Editing an antibody Fv against a betaproteobacterial DNA-binding protein

The target is a DNA-binding protein from Betaproteobacteria: MQTNDLAEKMLKEFGPLMGGEDLRRALGYRTSAALARAARMGAVGVAVFDIPNRRGKFALTVDVAAWLTSLRNRKV

The starting Fv, with each chain numbered sequentially: VH: QVQLVESGGGLVQPGGSLRLSCAASGLYVGNYLMNWVRQAPGKGLEWVSVILVSGSISYADSVKGRFTISRHNSKNTLYLEMNSLRPEDTAVYYCARWFPDDDDDSDVWGQGTTVTVSS VL: DIQLTQSPSSLSASVGDRVTITCQASQDIGKDYNWYQQKPGKAPKLLIYDATTLQTGVPSRFSASGSGTDFTFTISSLQPEDIATYYCQHTKYSPSNAYTFGGGTKVEIK

Folding the sequences together gives this model.
């Protein structure tokens, strides 16, 4: 699946902004606490941010899609 | 087996340059928050630089403008290019993959490479 | 930048003693700090992360408490193998875009 295909699918499913359980699952964190701690220490692979008067961390859907595609293309 | 191995340390005169390498095995350096940390003889730990998973980079004020962190994907290697070296840069330099974002993981540190800056 | 003031700089205690080390942050860092152990000639080892959580495999005699700016690390019953230097470290990256270690506490056996 190419980056454009994944981004289009994710935009249709989630809209332009991801947060909450959708973001946690997409980034692969077991708990919201793990995501929050990682975000505070700079360890998340995409830009995450706060929104005033809203709980939790958010990211742009296209950034998440691009990051997921980049992981698939890497070898260990 | 996850392992980090530093190399490239040595003796250099003030004003000189060195490039340190950190070769990784069992992990891909692009997937983790990667750091350089140094320790002068008889002194404490000092964070030097980080390259984030995103690729964003930061430096300690003491090295900003003189040191450059980078990574090379195909070699699976982290680098620290050190220019305009000073005697106070004398230290053991560690590379480290710091704690990833799950509850079970531990840090991975190399054994260090020694840089000595003296006349 | 966030400064960490660690005390004492050194201490000497007997086997079985309770040892307490403190770390104070110049700003509220919540629970975004760790404790490391470094034995002579070795790389640092993570003992405690997220303020109070023991790393897997770390003996239960090690513990930590605190939140915000004032943090305490405790060895409930000092053992000979605990001779080391201990460091606090913050992991609150934004907004300063930096990490900082405390100055260290050298622990020796009398």
């Amino acid at each position: 699946m190419q980056t454009n295909d994944l981004a289009e699918k994710m935009l249709k499913e989630f809209g332009p902004l991801m947060g909450g359980e959708d973001l946690r699952r997409a980034l692969g964190y077991r708990t919201s606490a793990a995501l929050a701690r990682a975000a505070r220490m700079g360890a998340v692979g995409v830009a995450v941010f706060d929104i005033p008067n809203r709980r939790g961390k958010f990211a742009l859907t296209v950034d998440v899609a691009a990051w997921l595609t980049s992981l698939r293309n890497r070898k260990v | 087996q996850v392992q980090l191995v530093e190399s490239g340390g040595g003796l250099v005169q003030p004003g000189g340059s060195l490039r340190l390498s950190c070769a990784a095995s069992g992990l891909y350096v692009g997937n983790y928050l990667m750091n350089w940390v140094r320790q002068a003889p008889g002194k404490g730990l000092e964070w030097v630089s980080v390259i984030l998973v995103s690729g964003s980079i930061s430096y300690a004020d003491s090295v900003k403008g003189r040191f450059t962190i980078s990574r090379h994907n195909s070699k699976n290697t982290l680098y620290l290019e050190m220019n305009s070296l000073r005697p106070e840069d004398t230290a053991v330099y560690y590379c480290a993959r710091w704690f990833p974002d799950d509850d079970d993981d531990s840090d991975v540190w190399g054994q260090g490479t020694t840089v000595t800056v003296s006349s | 930048d966030i400064q960490l003031t660690q005390s004492p700089s050194s201490l000497s205690a007997s086997v079985g003693d309770r040892v307490t080390i403190t770390c104070q942050a110049s700003q509220d860092i919540g629970k975004d700090y760790n404790w490391y152990q470094q034995k002579p000639g070795k790389a640092p080892k993570l003992l405690i992360y997220d303020a109070t959580t023991l790393q897997t495999g770390v003996p239960s005699r090690f513990s930590a408490s605190g939140s915000g700016t004032d943090f305490t690390f405790t060895i409930s019953s000092l053992q000979p193998e605990d001779i080391a230097t201990y460091y606090c470290q913050h992991t609150k990256y934004s907004p300063s875009n930096a990490y900082t270690f405390g100055g260290g506490t050298k622990v020796e056996i009398k």

All structures and outcomes described here are computed predictions, and none has been measured in the laboratory.

The first variant, heavy-chain Leu33Trp, ranks worse than the starting design, which remains the incumbent. Leu33, in CDR-H1, rests against target Ala43, whereas with tryptophan the complex cannot be modelled reliably. A likely explanation is that the large, rigid indole does not fit where leucine meets this small target residue.

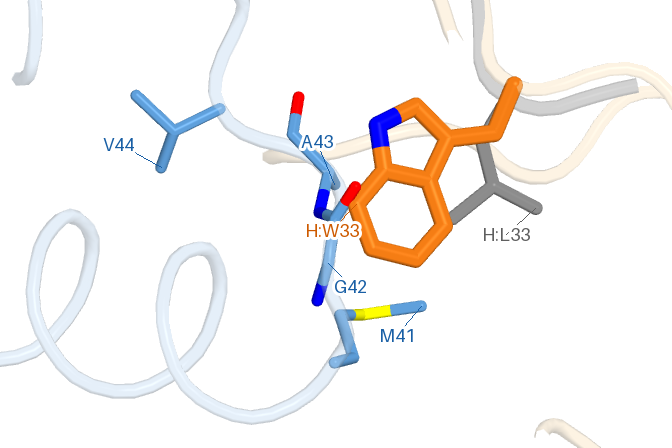
Heavy-chain Leu33Trp laid onto the earlier pose near target Met41 to Val44, with the old side chain gray, the new one orange and target residues blue. Dashes in these pictures mark polar contacts in a single prediction; the text counts only contacts that most of the models share.

Heavy-chain Asp101Glu is predicted to be neutral and is not kept. In CDR-H3, the aspartate only grazes target Ala34 and Arg37. Glutamate carries the same charge on a longer arm and reaches target Tyr29, as does heavy-chain Phe99, but this extra packing brings no evident advantage.

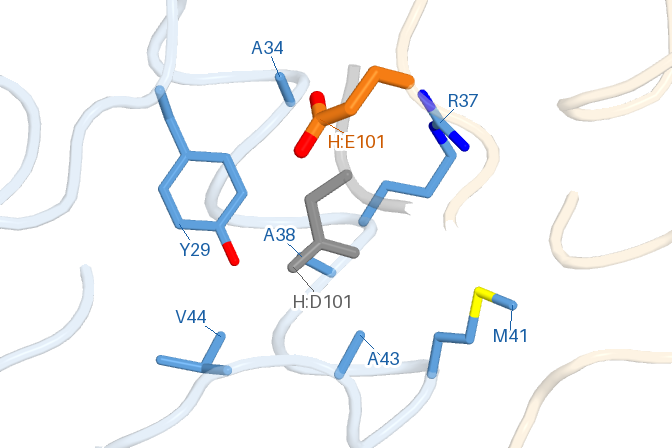
Heavy-chain Asp101Glu among target residues including Tyr29, Ala34 and Arg37.

Heavy-chain Leu33Ile + heavy-chain Asp102Asn + light-chain Tyr93Trp underperforms the incumbent in silico and is dropped. Before the edits, Leu33 contacts target Ala43, Asp102 in CDR-H3 brushes target Arg30 and Arg37, and Tyr93 in CDR-L3 lies against target Met41 and Gly42 while forming a backbone-to-backbone hydrogen bond with Arg40. The variant has no dependable binding geometry. Reshaping two packing residues or removing a negative charge near arginines could each be responsible.

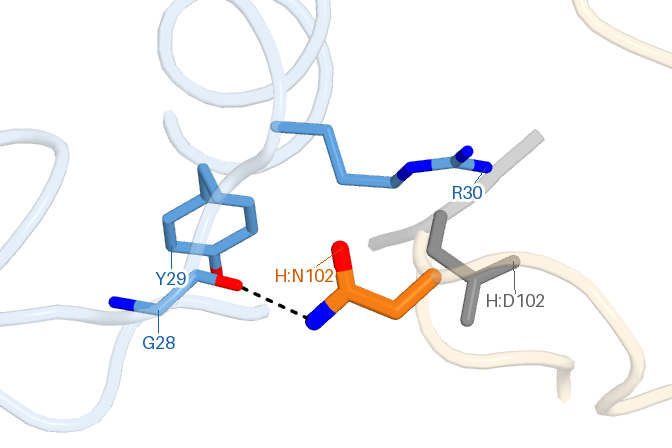
Heavy-chain Asp102Asn beside target Gly28, Tyr29 and Arg30.

Light-chain Tyr99Glu is predicted to be deleterious, so tyrosine stays. This CDR-L3 residue hydrogen-bonds to the backbone of target Met41. The variant's placement on the target is uncertain, but a charged glutamate can neither donate a hydrogen bond as the hydroxyl does nor fill the space of the ring, which may explain the loss.

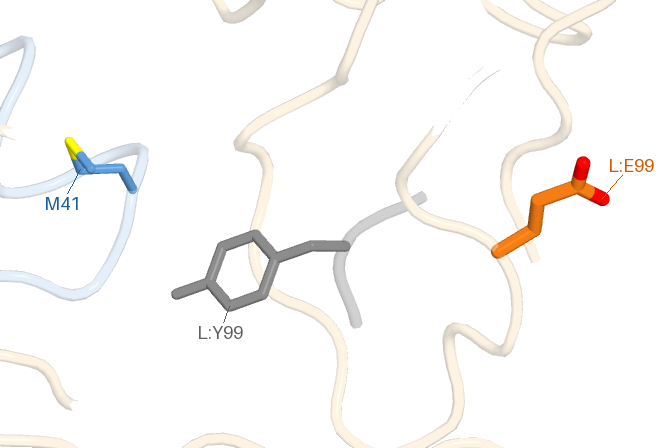
Light-chain Tyr99Glu laid onto the earlier pose, next to target Met41.

With heavy-chain Leu27Ile + heavy-chain Leu52Gly + light-chain Asp50Phe, predicted affinity falls, and the incumbent stands. Leu27 in CDR-H1 has no stable target contact, and Leu52 in CDR-H2 only skims target Gly42. Asp50 in CDR-L2, however, packs against target Arg37 and forms a salt bridge with Arg40. No trustworthy pose emerges for the variant. Losing an acid beside two arginines is a plausible cause, though the glycine might also loosen CDR-H2.

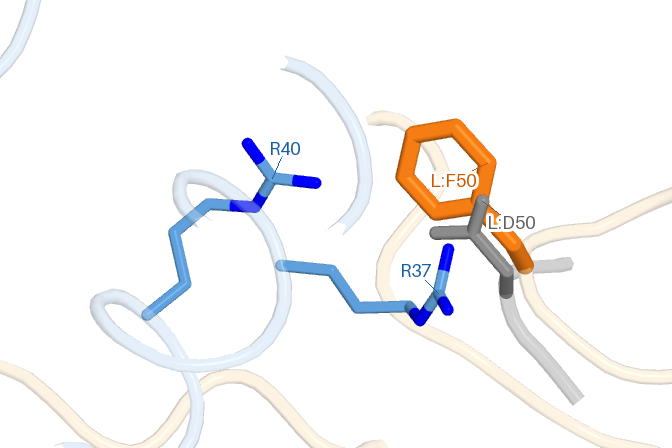
Light-chain Asp50Phe with target Arg37 and Arg40.

Heavy-chain Ser54Ala + light-chain Tyr93Ile + light-chain Ser94Pro scores below the incumbent and is discarded. Ser54 in CDR-H2 and Ser94 in CDR-L3 make only marginal contact, with target Gly45 and Arg40 respectively, while Tyr93 engages target Arg40 through Gly42. The new contacts cannot be assigned with confidence. Isoleucine removes the aromatic surface, and a neighboring proline could distort the backbone that bonds to Arg40, but neither effect is isolated.

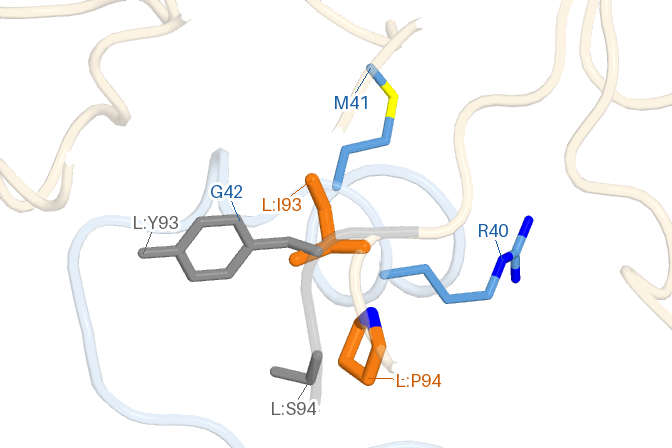
Light-chain Tyr93Ile + Ser94Pro beside target Arg40, Met41 and Gly42.

Light-chain Lys92Trp ranks worse and is not adopted. The CDR-L3 lysine only just reaches target Arg40, and the tryptophan variant finds no convincing position on the target. With so little direct contact to lose, the problem may lie in accommodating a broad aromatic ring in this loop.

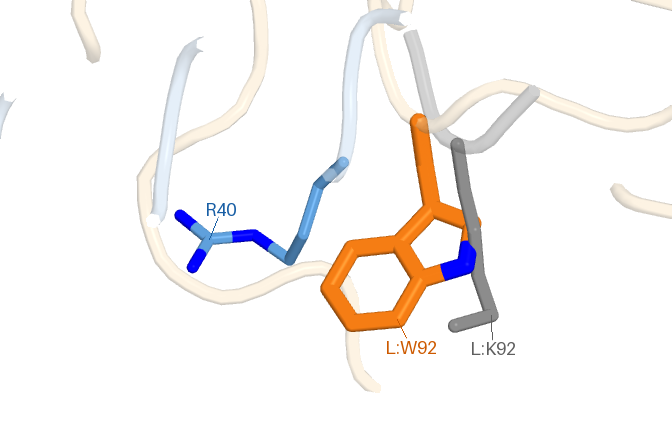
Light-chain Lys92Trp near target Arg40.

Light-chain Lys92Arg ranks better and becomes the incumbent. Where lysine made glancing contact, arginine places its positive charge close to target Arg40, and the salt bridge from light-chain Asp50 to Arg40 disappears. Both changes would ordinarily look unfavorable, so the contacts do not explain the gain. Taken with the tryptophan variant, the result suggests that this position prefers a long, flexible, polar side chain.

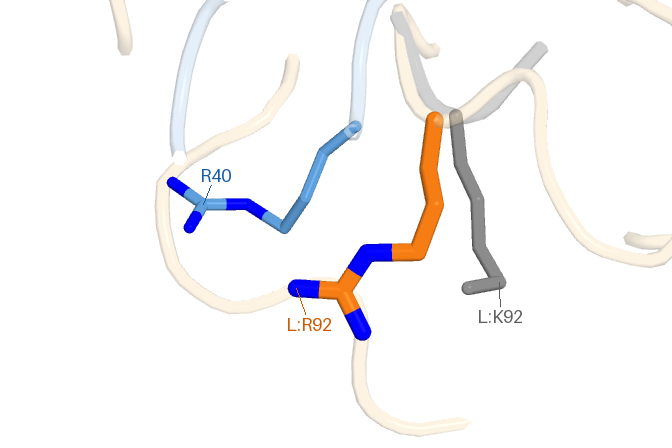
Light-chain Lys92Arg near target Arg40.

Heavy-chain Ser54Thr + light-chain Thr91Arg is predicted to be beneficial, and both edits are carried forward. Serine lightly touches target Val44 to Val46, whereas threonine, with its extra methyl group, packs against Val46. In CDR-L3, Arg91 keeps the contact that Thr91 has with target Met41. Heavy-chain Leu33 and Pro100 also gain contacts with Met41, and Pro100 with target Ala38. Closer nonpolar packing probably helps, although the credit cannot be divided between the edits.

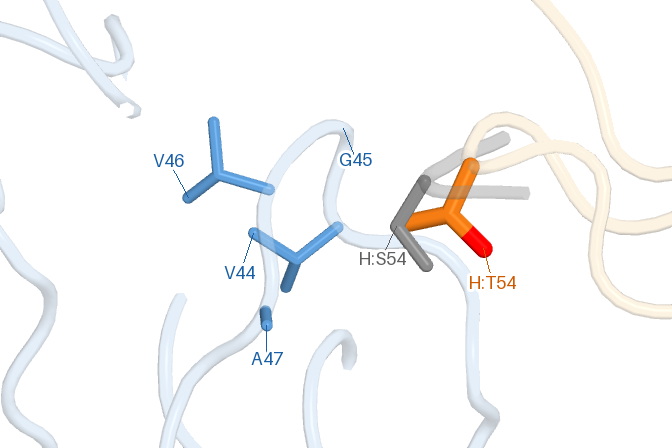
Heavy-chain Ser54Thr alongside target Val44, Gly45, Val46 and Ala47.

For heavy-chain Tyr32Asn + Val53Pro + Pro100Ala, predicted affinity rises, and all three edits enter the incumbent. Position 32 in CDR-H1 has no lasting target contact before or after. In CDR-H2, Val53 meets target Gly45, while proline meets Ala43. In CDR-H3, Pro100 covers target Ala38, Met41 and Ala43, of which alanine retains Met41. Heavy-chain Leu33 loses its packing, and heavy-chain Gly30 its backbone hydrogen bond to target Arg74. These contacts do not account for the improvement. Because proline restricts the backbone, adding one to CDR-H2 and removing one from CDR-H3 may favor better loop shapes.

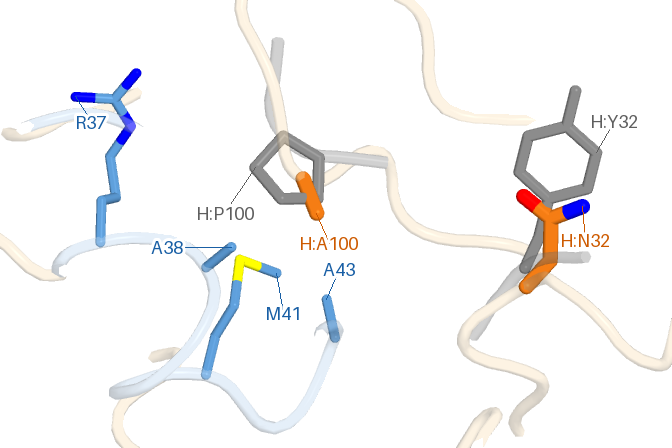
Heavy-chain Tyr32Asn + Pro100Ala with target Arg37, Ala38, Met41 and Ala43.

Heavy-chain Asp103Val scores about level with the incumbent and is left out. The CDR-H3 aspartate forms a salt bridge with target Arg30, which valine hardly reaches, while heavy-chain Ala100 picks up contact with target Ala43. Either the bridge contributes little, as is common for solvent-exposed charge pairs, or the new packing offsets its loss.

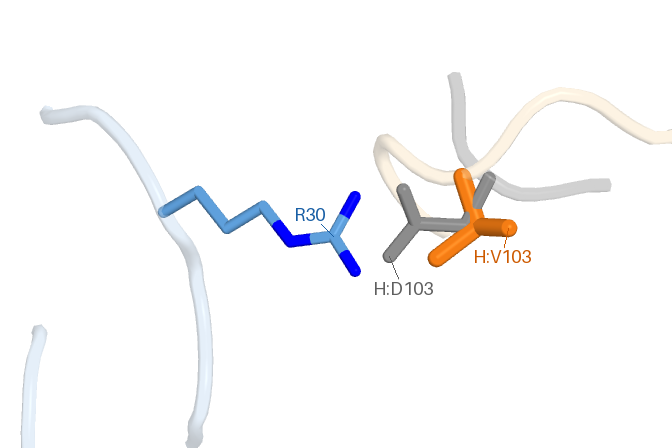
Heavy-chain Asp103Val beside target Arg30.

Heavy-chain Asn31Phe outperforms the incumbent in silico and takes its place. The CDR-H1 asparagine makes only faint contact with target Leu71, but phenylalanine lies against Ser70, Leu71 and Arg74. An aromatic ring plausibly suits this patch, since both leucine and the hydrocarbon part of arginine offer nonpolar surface. Elsewhere, heavy-chain Leu33 regains target Met41 and Ala43, and heavy-chain Asp105 forms a salt bridge with target Arg37, while light-chain Tyr93 loses contact with target Gly42. The benefit belongs to this single edit, though some of it may arise through those distant adjustments.

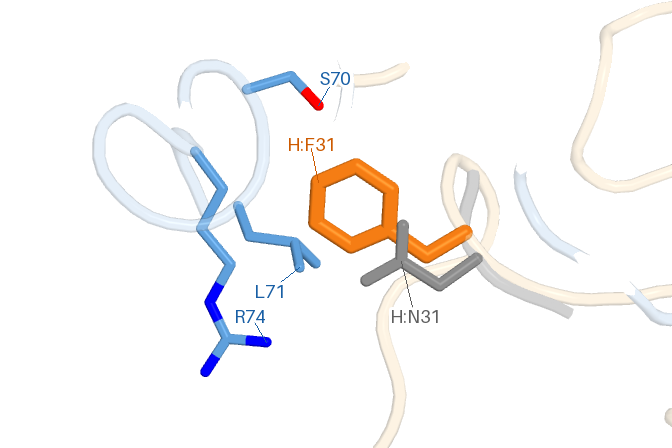
Heavy-chain Asn31Phe with target Ser70, Leu71 and Arg74.

Light-chain Asn97Ser leaves predicted affinity essentially unchanged and is not retained. Neither side chain at this CDR-L3 position holds a contact with the target. A hydrogen bond appears between heavy-chain Asp102 and target Thr31, and light-chain Tyr93 returns to target Gly42, but these shifts seem to matter little.

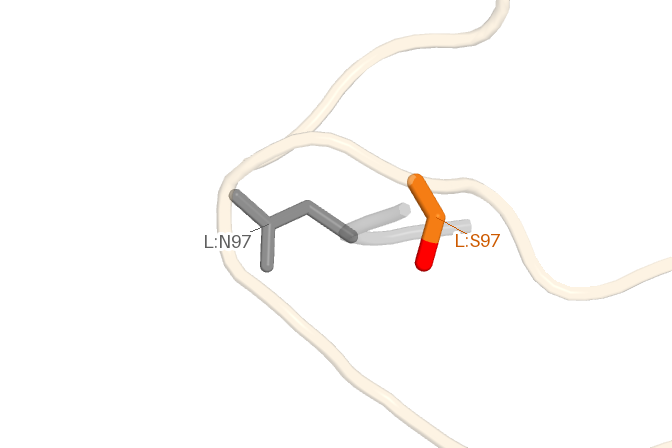
Light-chain Asn97Ser, with no target residue close enough to draw.

Heavy-chain Ser106Asn is predicted to be neutral, leaving the incumbent in place. Both residues at this CDR-H3 position lack persistent target contacts, which probably explains why one small polar side chain can replace another. Heavy-chain Asp102 gains a hydrogen bond to target Thr31 and light-chain Tyr49 settles against target Arg37, with no clear effect on the ranking.

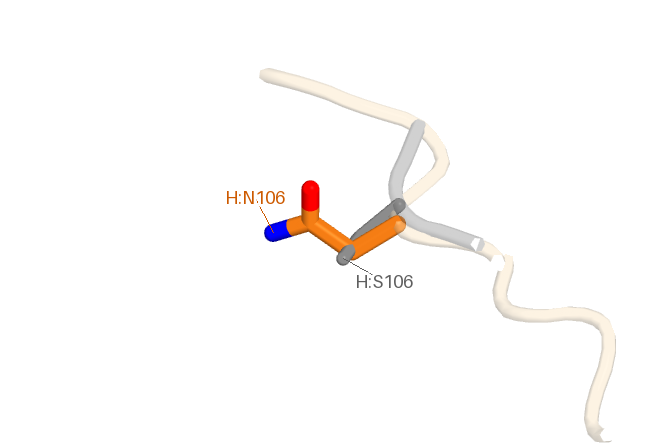
Heavy-chain Ser106Asn, with no target residue within drawing range.

Heavy-chain Trp98Tyr + heavy-chain Phe99Ser + light-chain Tyr33Leu ranks about the same as the incumbent and is set aside. Trp98 and Phe99 in CDR-H3 only graze target Met41; Ser99 still does, and Tyr98 has no stable contact. Position 33 in CDR-L1 has none in either form. Heavy-chain Ala100 and light-chain Ser94 gain backbone hydrogen bonds to target Arg37 and Arg40 respectively, and light-chain Tyr93 reaches target Gly42. In exchange, heavy-chain Leu33 loses target Met41 and heavy-chain Asp102 loses target Ala34. The gains and losses may roughly cancel.

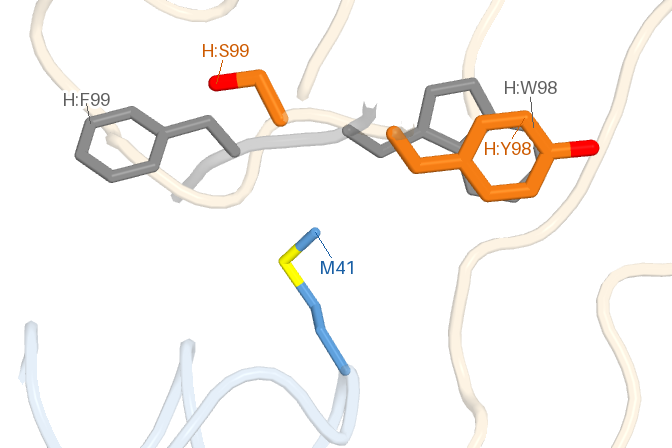
Heavy-chain Trp98Tyr + Phe99Ser near target Met41.

With light-chain Tyr99Arg, predicted affinity falls sharply, and the incumbent is kept. Tyrosine's hydrogen bond to the target Met41 backbone is lost, and arginine establishes no lasting contact in its place. Heavy-chain Asp102 also leaves target Ala34, and heavy-chain Asp105 loses its salt bridge with target Arg37. Since glutamate is unfavorable here too, the position appears to need tyrosine's ring and well-placed hydroxyl more than a charge of either sign.

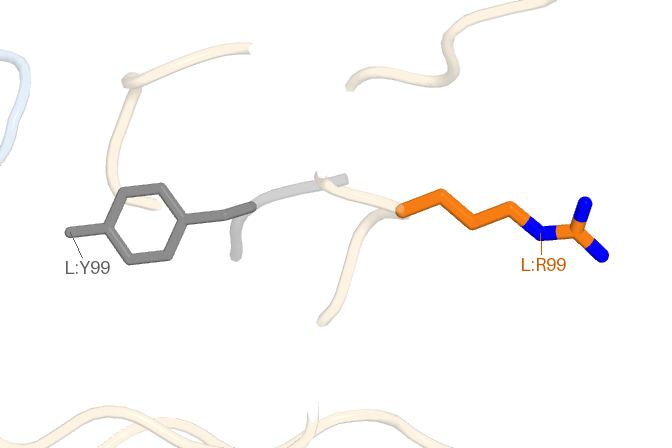
Light-chain Tyr99Arg, with the old binder laid onto the new pose and no target residue close enough to draw.

Heavy-chain Thr54Tyr + Trp98Val + Asp103Gln scores far below the incumbent and is rejected. Tyr54 extends threonine's contact with target Val46 to Gly45 and Ala47. Val98 gives up tryptophan's slight contact with target Met41, and Gln103 loses the salt bridge to target Arg30. Light-chain Arg92, Tyr93 and Ser94 add contacts at target Arg40 and Gly42, while heavy-chain Leu33 and Asp102 lose target Met41 and Ala34 respectively. Asp103Val is neutral, so the missing bridge alone is an unlikely cause. Crowding at position 54, or a cavity where valine replaces an aromatic at 98, is more plausible, though neither is tested alone.

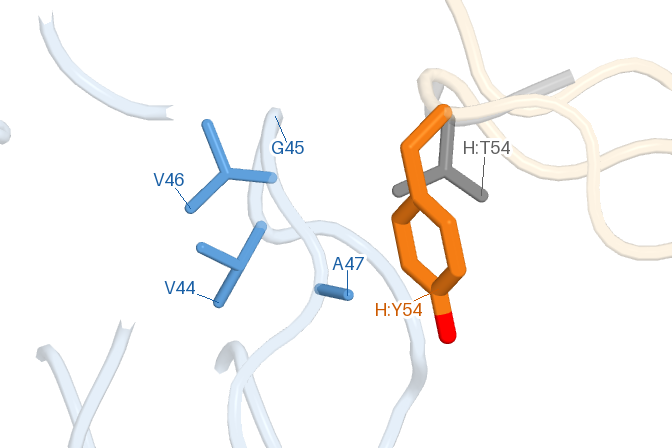
Heavy-chain Thr54Tyr alongside target Val44, Gly45, Val46 and Ala47.

The best design overall carries heavy-chain Asn31Phe + Tyr32Asn + Val53Pro + Ser54Thr + Pro100Ala and light-chain Thr91Arg + Lys92Arg. It ranks far better than the starting design, and its interface is predicted with moderate confidence.

Its sequence is: VH: QVQLVESGGGLVQPGGSLRLSCAASGLYVGFNLMNWVRQAPGKGLEWVSVILPTGSISYADSVKGRFTISRHNSKNTLYLEMNSLRPEDTAVYYCARWFADDDDDSDVWGQGTTVTVSS VL: DIQLTQSPSSLSASVGDRVTITCQASQDIGKDYNWYQQKPGKAPKLLIYDATTLQTGVPSRFSASGSGTDFTFTISSLQPEDIATYYCQHRRYSPSNAYTFGGGTKVEIK

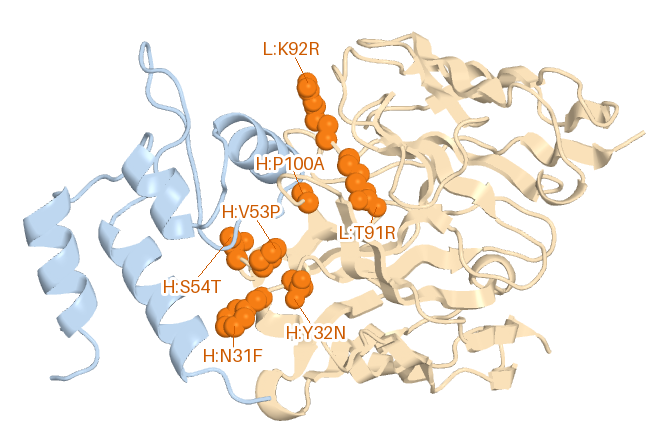
The whole final complex, with the target pale blue, the binder pale orange and the side chains that differ from the start as orange spheres.

The predictions favor a binder that fits closely around target Met41 and the loop that follows it. Heavy-chain Leu33, Leu52, Pro53, Thr54 and Ala100 supply small to medium, largely nonpolar side chains there, and light-chain Arg91 also lies against Met41, though the edits among these are supported only in combination. Light-chain Tyr93 and Tyr99 add hydrogen bonds to the target backbone. The clearest single gains come from an aromatic ring at heavy-chain 31, facing target Ser70, Leu71 and Arg74, and from arginine at light-chain 92, whose advantage remains unexplained.

In the favored model, acidic side chains face the target's other interface arginines: light-chain Asp32 at Arg40, light-chain Asp50 and heavy-chain Asp105 at Arg37, and heavy-chain Asp102 and Asp103 at Arg30, although Asp103 appears dispensable. The predictions argue against tryptophan at heavy-chain 33 or light-chain 92, and against either charge at light-chain 99. More tentatively, they disfavor replacing light-chain Asp50 or Tyr93, placing a bulky ring at heavy-chain 54, or removing the aromatic at heavy-chain 98.